# A minibinder on the surface of arsenate reductase

The surface covered in this study belongs to an arsenate reductase from Flavobacteriales. It runs from a helix rich in charged side chains across neighbouring strands and loops, and a 71-residue helical minibinder lies against it. All structures and binding effects described here are computed, and none is measured.

Target sequence: MELKSKQYSLLHNPRCKTSREGLEFLKSKRIEFDTILYLKNKLSKREIEILIDKSGLKPINLIRKQEKIWKELFEPKLLSKNEIIQAIFDHPKLMQRPFFISKTKAILANPPEECLKILLH

Starting binder: SYSHLSKEERRAYLAELAQFYKAMGDESIQFFLDVLRHPEKFSEEKVRLFEKASGPPADIIELIRQVLADQ

Predicted complex (target, then binder):
């Protein structure tokens, strides 16, 4: 993940209500964070791998399976971790959002209150 | 619903969304800016045309309607 001046980052899609709710929740808690517009500034494959690792999620759970492109190109295939990384790299809209990220953790902020788990050590 | 926000807060939120849409290169930004700059020149017909043409999320369309109604 690209180094930012603040301790935390939010992977944000402003077109998505769930992502906006996560953003507003963090602001309501006065948590300082950088915003990463991952649809404008694509994550590298290495950054996607780091995100998966920090999240502790099974790679498939980073995929928005309801997306048309997922259903058309990938379903019902069983994809390896590397194939999931490639799918997100090629089609960033497939990625779950928003992710709230620290140096060591990534939390899917849906519902928004989940982001508070990043403050737990 | 944005009824829990004040008139000023609704306007500020739309301005924030406009900045994010600008950063994304999204053409919908111009409509958001026009609403903020000249709300008195807008009609419900213009909002309906924007909704059909651009397809932004329904909650953003509702925010726009409330900002216009605040005038």
């Amino acid at each position: 993940m690209e180094l930012k001046s603040k301790q935390y980052s939010l992977l944000h899609n402003p077109r998505c209500k769930t992502s906006r709710e996560g953003l507003e929740f963090l602001k309501s808690k006065r948590i300082e964070f950088d915003t990463i517009l991952y649809l404008k500034n694509k994550l590298s494959k290495r950054e996607i791998e780091i995100l998966i690792d920090k999240s502790g999620l099974k790679p498939i759970n980073l995929i928005r399976k309801q997306e048309k492109i997922w259903k058309e190109l990938f379903e019902p295939k069983l994809l390896s971790k590397n194939e999931i990384i490639q799918a997100i790299f090629d089609h960033p809209k497939l990625m779950q959002r928003p992710f709230f990220i620290s140096k060591t953790k990534a939390i899917l902020a849906n519902p928004p209150e989940e982001c508070l788990k990043i403050l737990l050590h | 619903s944005y009824s829990h926000l004040s008139k000023e807060e609704r306007r500020a939120y739309l301005a924030e969304l406009a900045q994010f849409y600008k950063a994304m290169g999204d053409e919908s930004i111009q409509f958001f800016l026009d609403v903020l700059r000249h709300p008195e020149k807008f009609s419900e017909e213009k909002v309906r045309l924007f909704e059909k043409a651009s397809g932004p999320p329904a909650d953003i369309i509702e925010l726009i309607r409330q900002v216009l109604a605040d005038q």

Target residues His12, Pro14, Leu23, Thr35, Leu37 and Leu39 form a largely nonpolar patch, bordered by Arg15, Lys17, Arg20, Glu24 and Lys27. The binder meets them with its first helix, the loop that follows, and its fourth helix. Each round alters the best design so far, and changes are carried forward only where stated.

## Round 1: Met24Lys

Met24, in the binder's first helix, rests against target Pro14, Leu37 and Leu39. After Met24Lys, the binder is predicted to show about the same affinity as the starting design, which stays in place. The lysine finds no lasting partner and the binder sits differently, so the tie does not show that lysine can do methionine's job.

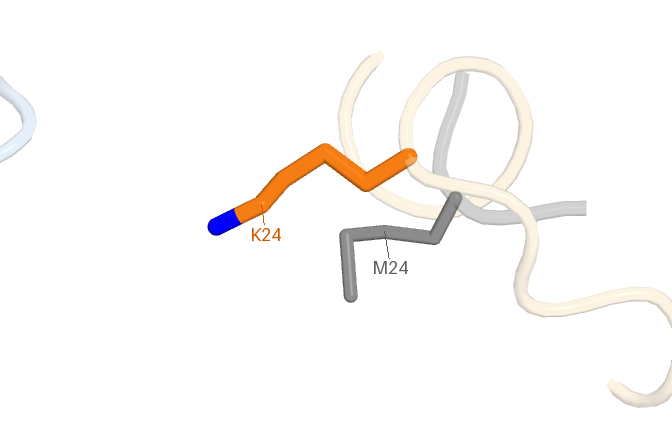
Met24Lys, with the old binder laid onto the new pose, the old side chain gray and the new one orange; target residues, blue in close-ups, are too distant to be drawn. Only one of the repeated predictions is pictured each time, with dashes for its possible hydrogen bonds; the text goes by what most predictions agree on, which may be fewer bonds.

## Round 2: Met24Glu

The same methionine, on target Pro14, Leu37 and Leu39, now becomes glutamate. Predicted affinity is diminished relative to the starting design. No reliable bound arrangement emerges. A carboxylate may be costly to strip of water beside nonpolar residues, although the contacts do not explain why lysine finds an alternative fit and glutamate does not.

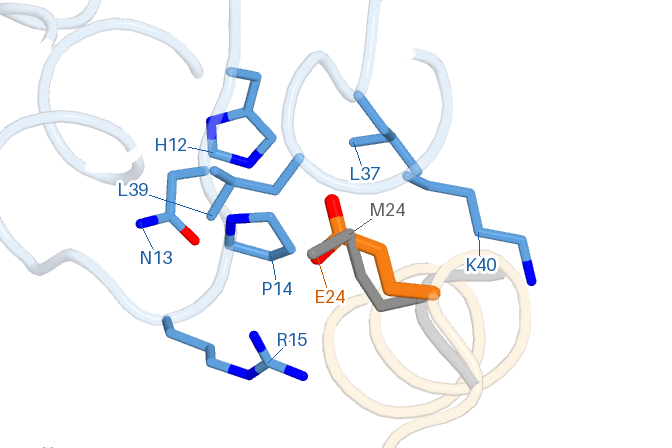
Met24Glu laid onto the earlier pose, with target residues including Pro14, Leu37 and Leu39.

## Round 3: Asp26Trp

Asp26, in the loop after the binder's first helix, lies against target Arg15 and forms a salt bridge with it. The Asp26Trp variant is expected to bind less strongly than the starting design. Its placement is uncertain, but the change removes the arginine's charge partner and adds a bulky ring, and either could account for the loss.

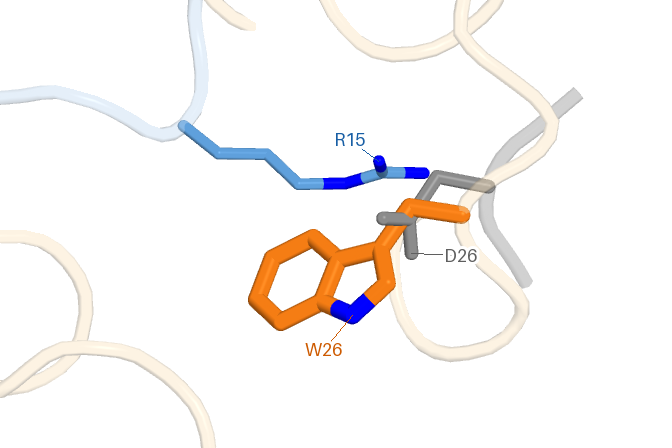
Asp26Trp laid onto the earlier pose, beside target Arg15.

## Round 4: Ala23Tyr

Ala23, in the binder's first helix, only grazes target Leu37 and Lys40. In the modelled complex, the Ala23Tyr variant binds less favorably than the starting design. It has no well-defined position on the target. This edge of the interface may lack room for a rigid aromatic ring.

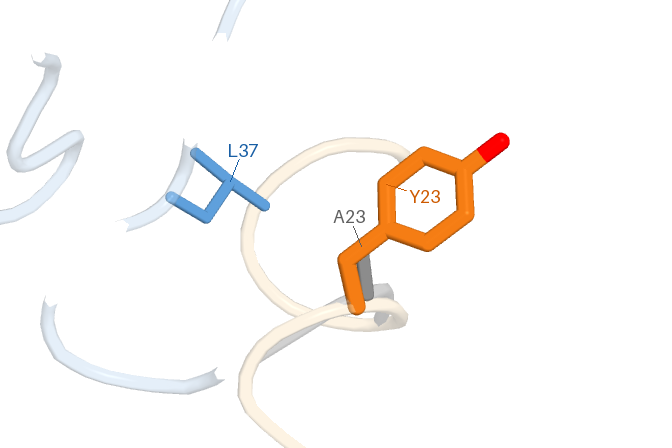
Ala23Tyr laid onto the earlier pose, beside target Leu37.

## Round 5: Asp26Leu

Leucine replaces binder Asp26, the partner of target Arg15, with a similarly branched but nonpolar side chain. After Asp26Leu, the binder is predicted to lose affinity relative to the starting design. Its contacts cannot be assigned with confidence. Since leucine and tryptophan both fall short, the missing salt bridge is a likelier cause than bulk alone.

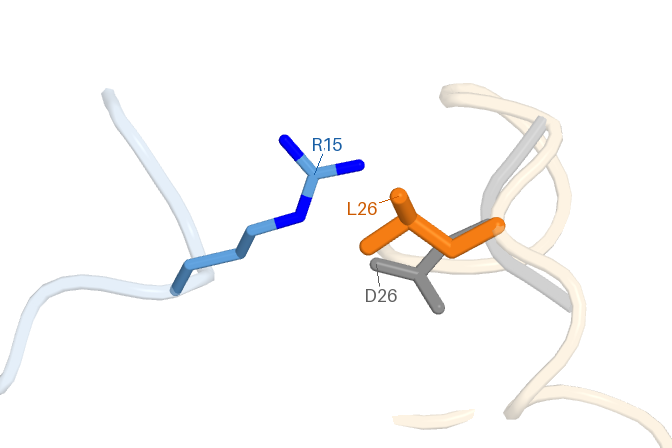
Asp26Leu superimposed on the earlier pose, with target Arg15.

## Round 6: Glu16Arg

Glu16, in the binder's first helix, forms a salt bridge with target Lys27 while lying near the like charge of target Glu24. With Glu16Arg, computed affinity is diminished versus the starting design. The bound geometry is unresolved. Reversing the charge could attract Glu24, but trading the bridge to Lys27 for repulsion plausibly costs more.

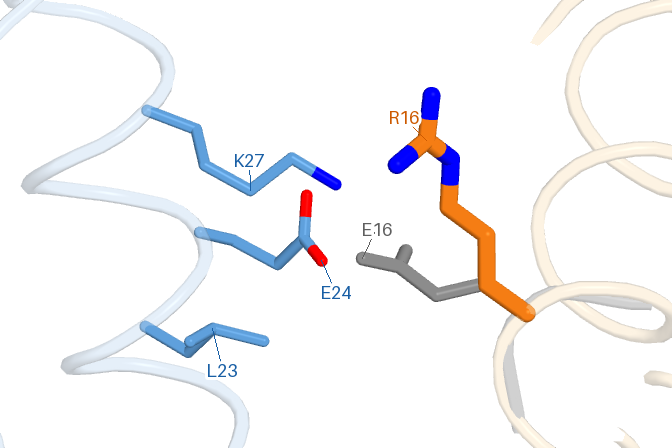
Glu16Arg laid onto the earlier pose, with target Leu23, Glu24 and Lys27.

## Round 7: Tyr2Phe

Tyr2, in the binder's N-terminal loop, has no persistent contact with the target, and phenylalanine removes only its hydroxyl. The Tyr2Phe variant is predicted to bind far more strongly than the starting design and becomes the best design so far.

Phe2 makes no lasting contact either, so direct interactions do not explain the gain. Elsewhere in this design, binder Tyr13 forms a hydrogen bond to target Arg20 that is not seen at the start. An indirect effect on the binder's shape or seating is possible.

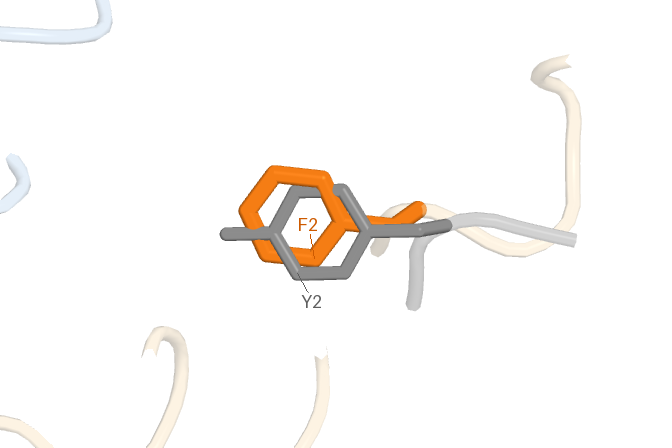
Tyr2Phe, with no target residue near enough to be drawn.

## Round 8: Glu16Gly and Ala23Tyr

Two changes fall in the binder's first helix: glycine replaces Glu16, the partner of target Lys27, and tyrosine replaces Ala23, which brushes target Leu37 and Lys40. In the modelled complex, this variant binds far less favorably than the best design so far. It cannot be placed reliably. A lost salt bridge, a helix loosened by glycine and a crowded tyrosine may all contribute, and their shares cannot be separated.

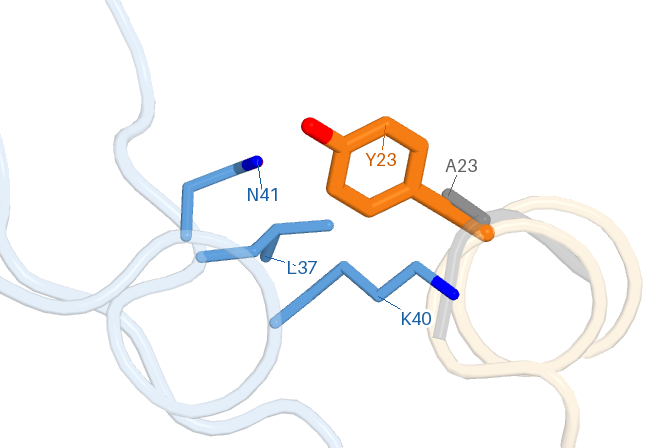
Ala23Tyr laid onto the earlier pose, with target Leu37, Lys40 and Asn41.

## Round 9: Phe20Glu

Phe20, in the binder's first helix, nestles among target His12, Pro14, Leu23, Thr35 and Leu37. After Phe20Glu, the binder is predicted to show a large loss in affinity relative to the best design so far.

The glutamate hydrogen-bonds to His12 and still touches Pro14, but gives up Leu23, Thr35 and Leu37. The bond from binder Tyr13 to target Arg20 also disappears. A new polar contact apparently cannot repay the loss of a ring that shields so much nonpolar surface from water.

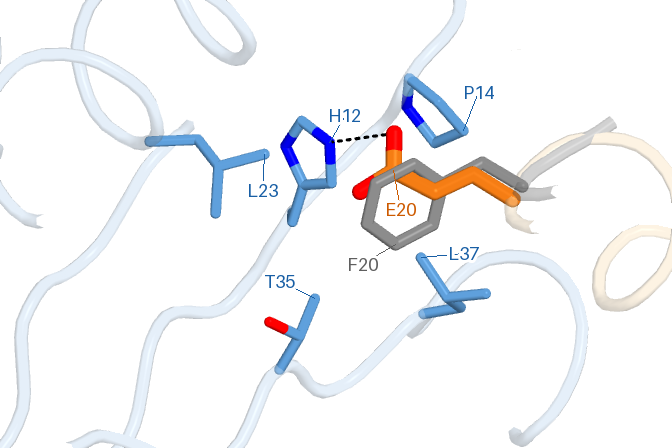
Phe20Glu with target His12, Pro14, Leu23, Thr35 and Leu37.

## Round 10: Glu16Lys and Phe20Tyr

Binder Glu16, bridged to target Lys27, becomes lysine, while binder Phe20, on the nonpolar patch, becomes tyrosine. Predicted affinity is greatly diminished versus the best design so far. No dependable complex results. The lysine may repel Lys27, as suggested for arginine, and the added hydroxyl may be hard to bury. Neither change is tested alone, so the cause remains open.

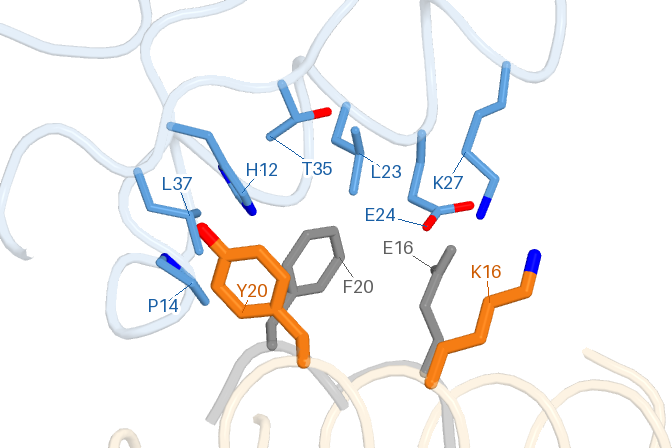
Phe20Tyr and Glu16Lys laid onto the earlier pose, with target residues including Pro14, Leu23, Glu24 and Lys27.

## Round 11: Ala23Glu

Glutamate replaces binder Ala23, which lightly touches target Leu37 and Lys40. The Ala23Glu variant is expected to bind less strongly than the best design so far. The longer side chain settles against Leu37 but forms no salt bridge with Lys40, and binder Tyr13 loses its hydrogen bond to target Arg20. That loss, or an unpaired charge beside a leucine, may outweigh the added packing.

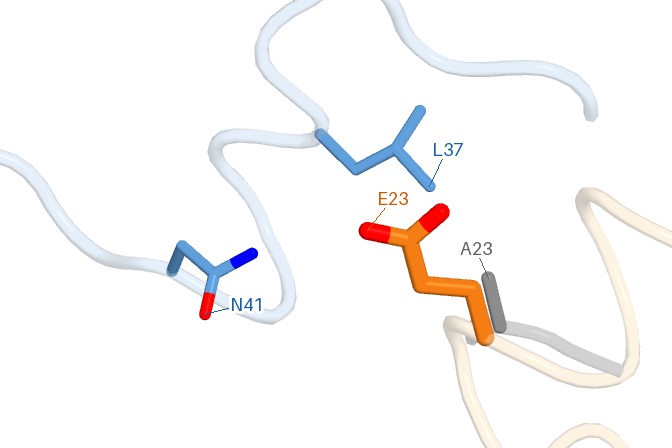
Ala23Glu with target Leu37 and Asn41.

## Round 12: Ile29Ala and Pro56Thr

Ile29 lies in the binder's second helix and Pro56 in the loop before its fourth, and neither is in sustained contact with the target. In the modelled complex, the variant with Ile29Ala and Pro56Thr binds far more favorably than the best design so far. Both changes are carried forward with Tyr2Phe.

The new residues also stay out of lasting contact, so the interface offers no direct explanation. A smaller side chain and a less constrained loop might let the binding helices settle better, but the gain can be credited only to the pair.

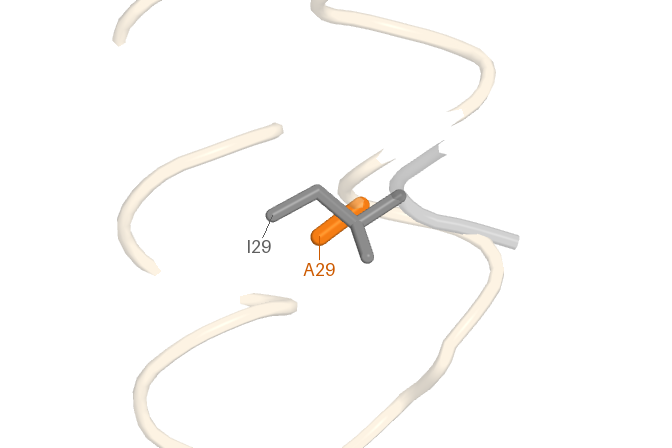
Ile29Ala, with no target residue close enough to appear.

## Round 13: Ala23Gln

Binder Ala23, at the fringe of target Leu37 and Lys40, now becomes glutamine. After Ala23Gln, the binder is predicted to roughly match the best design so far in affinity, and alanine stays.

Glutamine leans on Leu37, as glutamate does. The position seems to accept a flexible, neutral side chain more readily than a negative charge or a large ring, although these variants are made in different backgrounds.

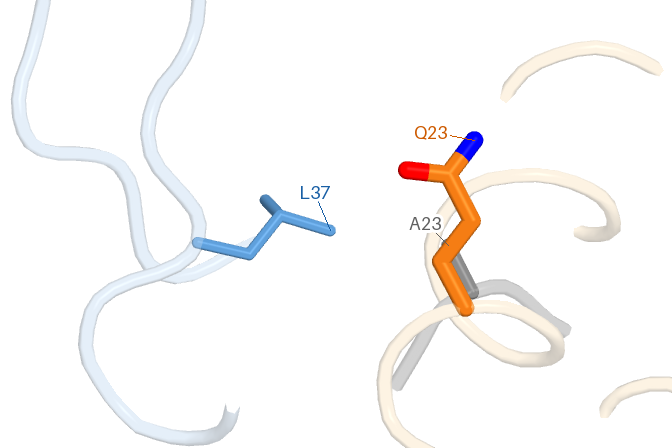
Ala23Gln beside target Leu37.

## Round 14: Pro57Arg

Pro57, in the loop leading into the binder's fourth helix, makes glancing contact with target Arg15 and Arg20. With Pro57Arg, computed affinity falls far below that of the best design so far. How the variant would sit is unclear. A positive charge near these arginines is probably repelled, and the loop may also depend on proline's rigidity here.

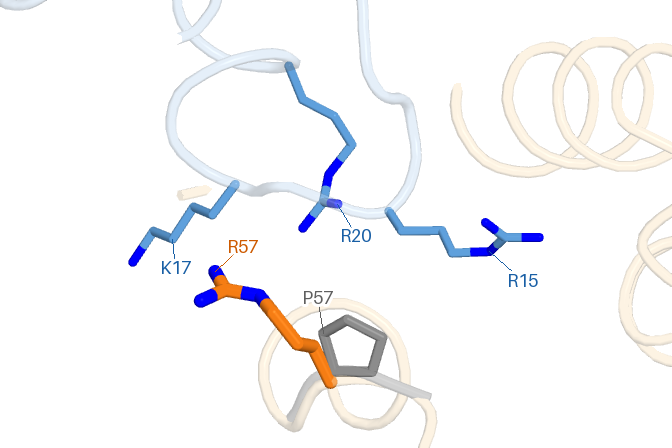
Pro57Arg laid onto the earlier pose, with target Arg15, Lys17 and Arg20.

## Round 15: Ile60Asn

Ile60, in the binder's fourth helix, presses against target Arg20. The Ile60Asn variant is predicted to bind far less strongly than the best design so far. It takes up no clear position on the target. Arginine has a hydrocarbon stem that suits a nonpolar neighbour, and asparagine, which is polar and a poorer helix former, probably cannot give the same support.

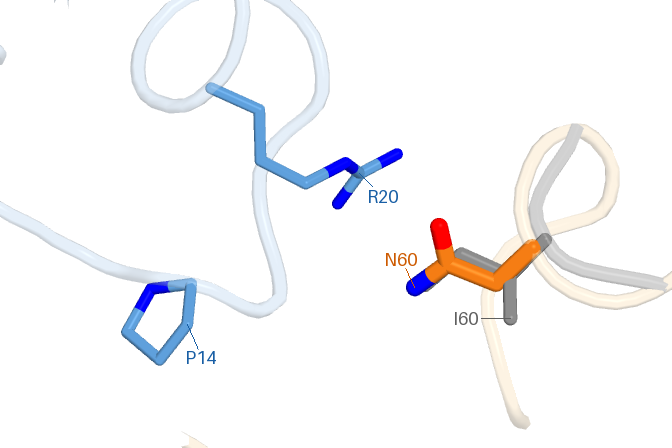
Ile60Asn superimposed on the earlier pose, with target Pro14 and Arg20.

## Round 16: Tyr13Leu

Tyr13, in the binder's first helix, hydrogen-bonds to target Arg20 and lies against target Glu24. In the modelled complex, the Tyr13Leu variant binds less favorably than the best design so far. Leucine loses the hydrogen bond and only skims Glu24, which suggests that this position uses both the reach of the ring and its polar tip.

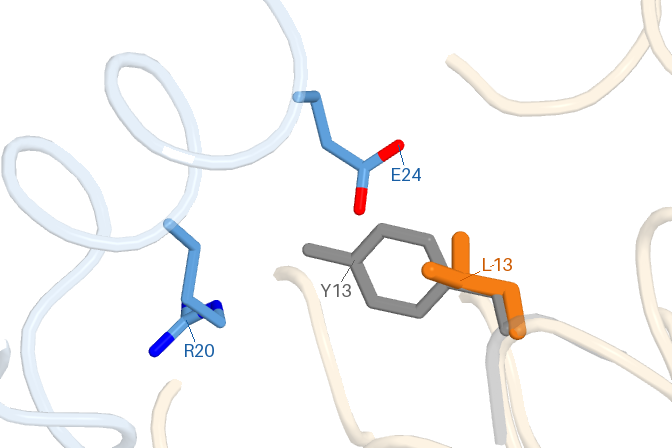
Tyr13Leu with target Arg20 and Glu24.

## The resulting design

The best design overall comes from round 12 and carries Tyr2Phe, Ile29Ala and Pro56Thr. It is predicted to bind far more strongly than the starting binder, and its interface is modelled with confidence.

Final binder: SFSHLSKEERRAYLAELAQFYKAMGDESAQFFLDVLRHPEKFSEEKVRLFEKASGTPADIIELIRQVLADQ

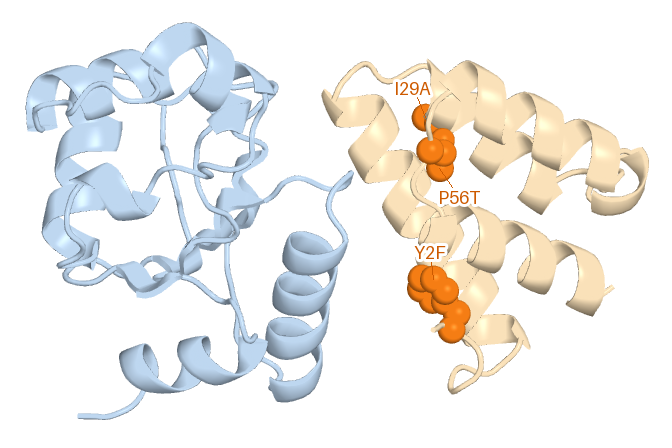
The whole final complex, with the target pale blue, the binder pale orange and the side chains changed by Tyr2Phe, Ile29Ala and Pro56Thr as orange spheres.

## What this target wants from a binder

The predictions favor a nonpolar centre. Binder Phe20 covers target His12, Pro14, Leu23, Thr35 and Leu37 with an aromatic ring, and binder Met24 extends the cover to target Leu39. Binder Tyr21, which is never varied, adds packing against target Pro14 and Arg15.

Around that centre, they favor partners for the target's basic residues: acidic side chains at binder positions 16 and 26 for target Lys27 and Arg15, and a hydrogen-bonding aromatic at 13 with a nonpolar side chain at 60 for target Arg20. Binder Asp59, also untested, bridges to that arginine and rests on target Lys17.

They disfavor glutamate at binder positions 20, 23 and 24, a large ring at 23, arginine at 16 or 57, nonpolar replacements for Asp26, leucine at 13 and asparagine at 60. The large predicted gains come from Phe2 and from Ala29 together with Thr56, none of which holds a steady contact with the target. For this surface, the predictions favor preserving the central packing and its charge pairs while exploring the binder framework behind them.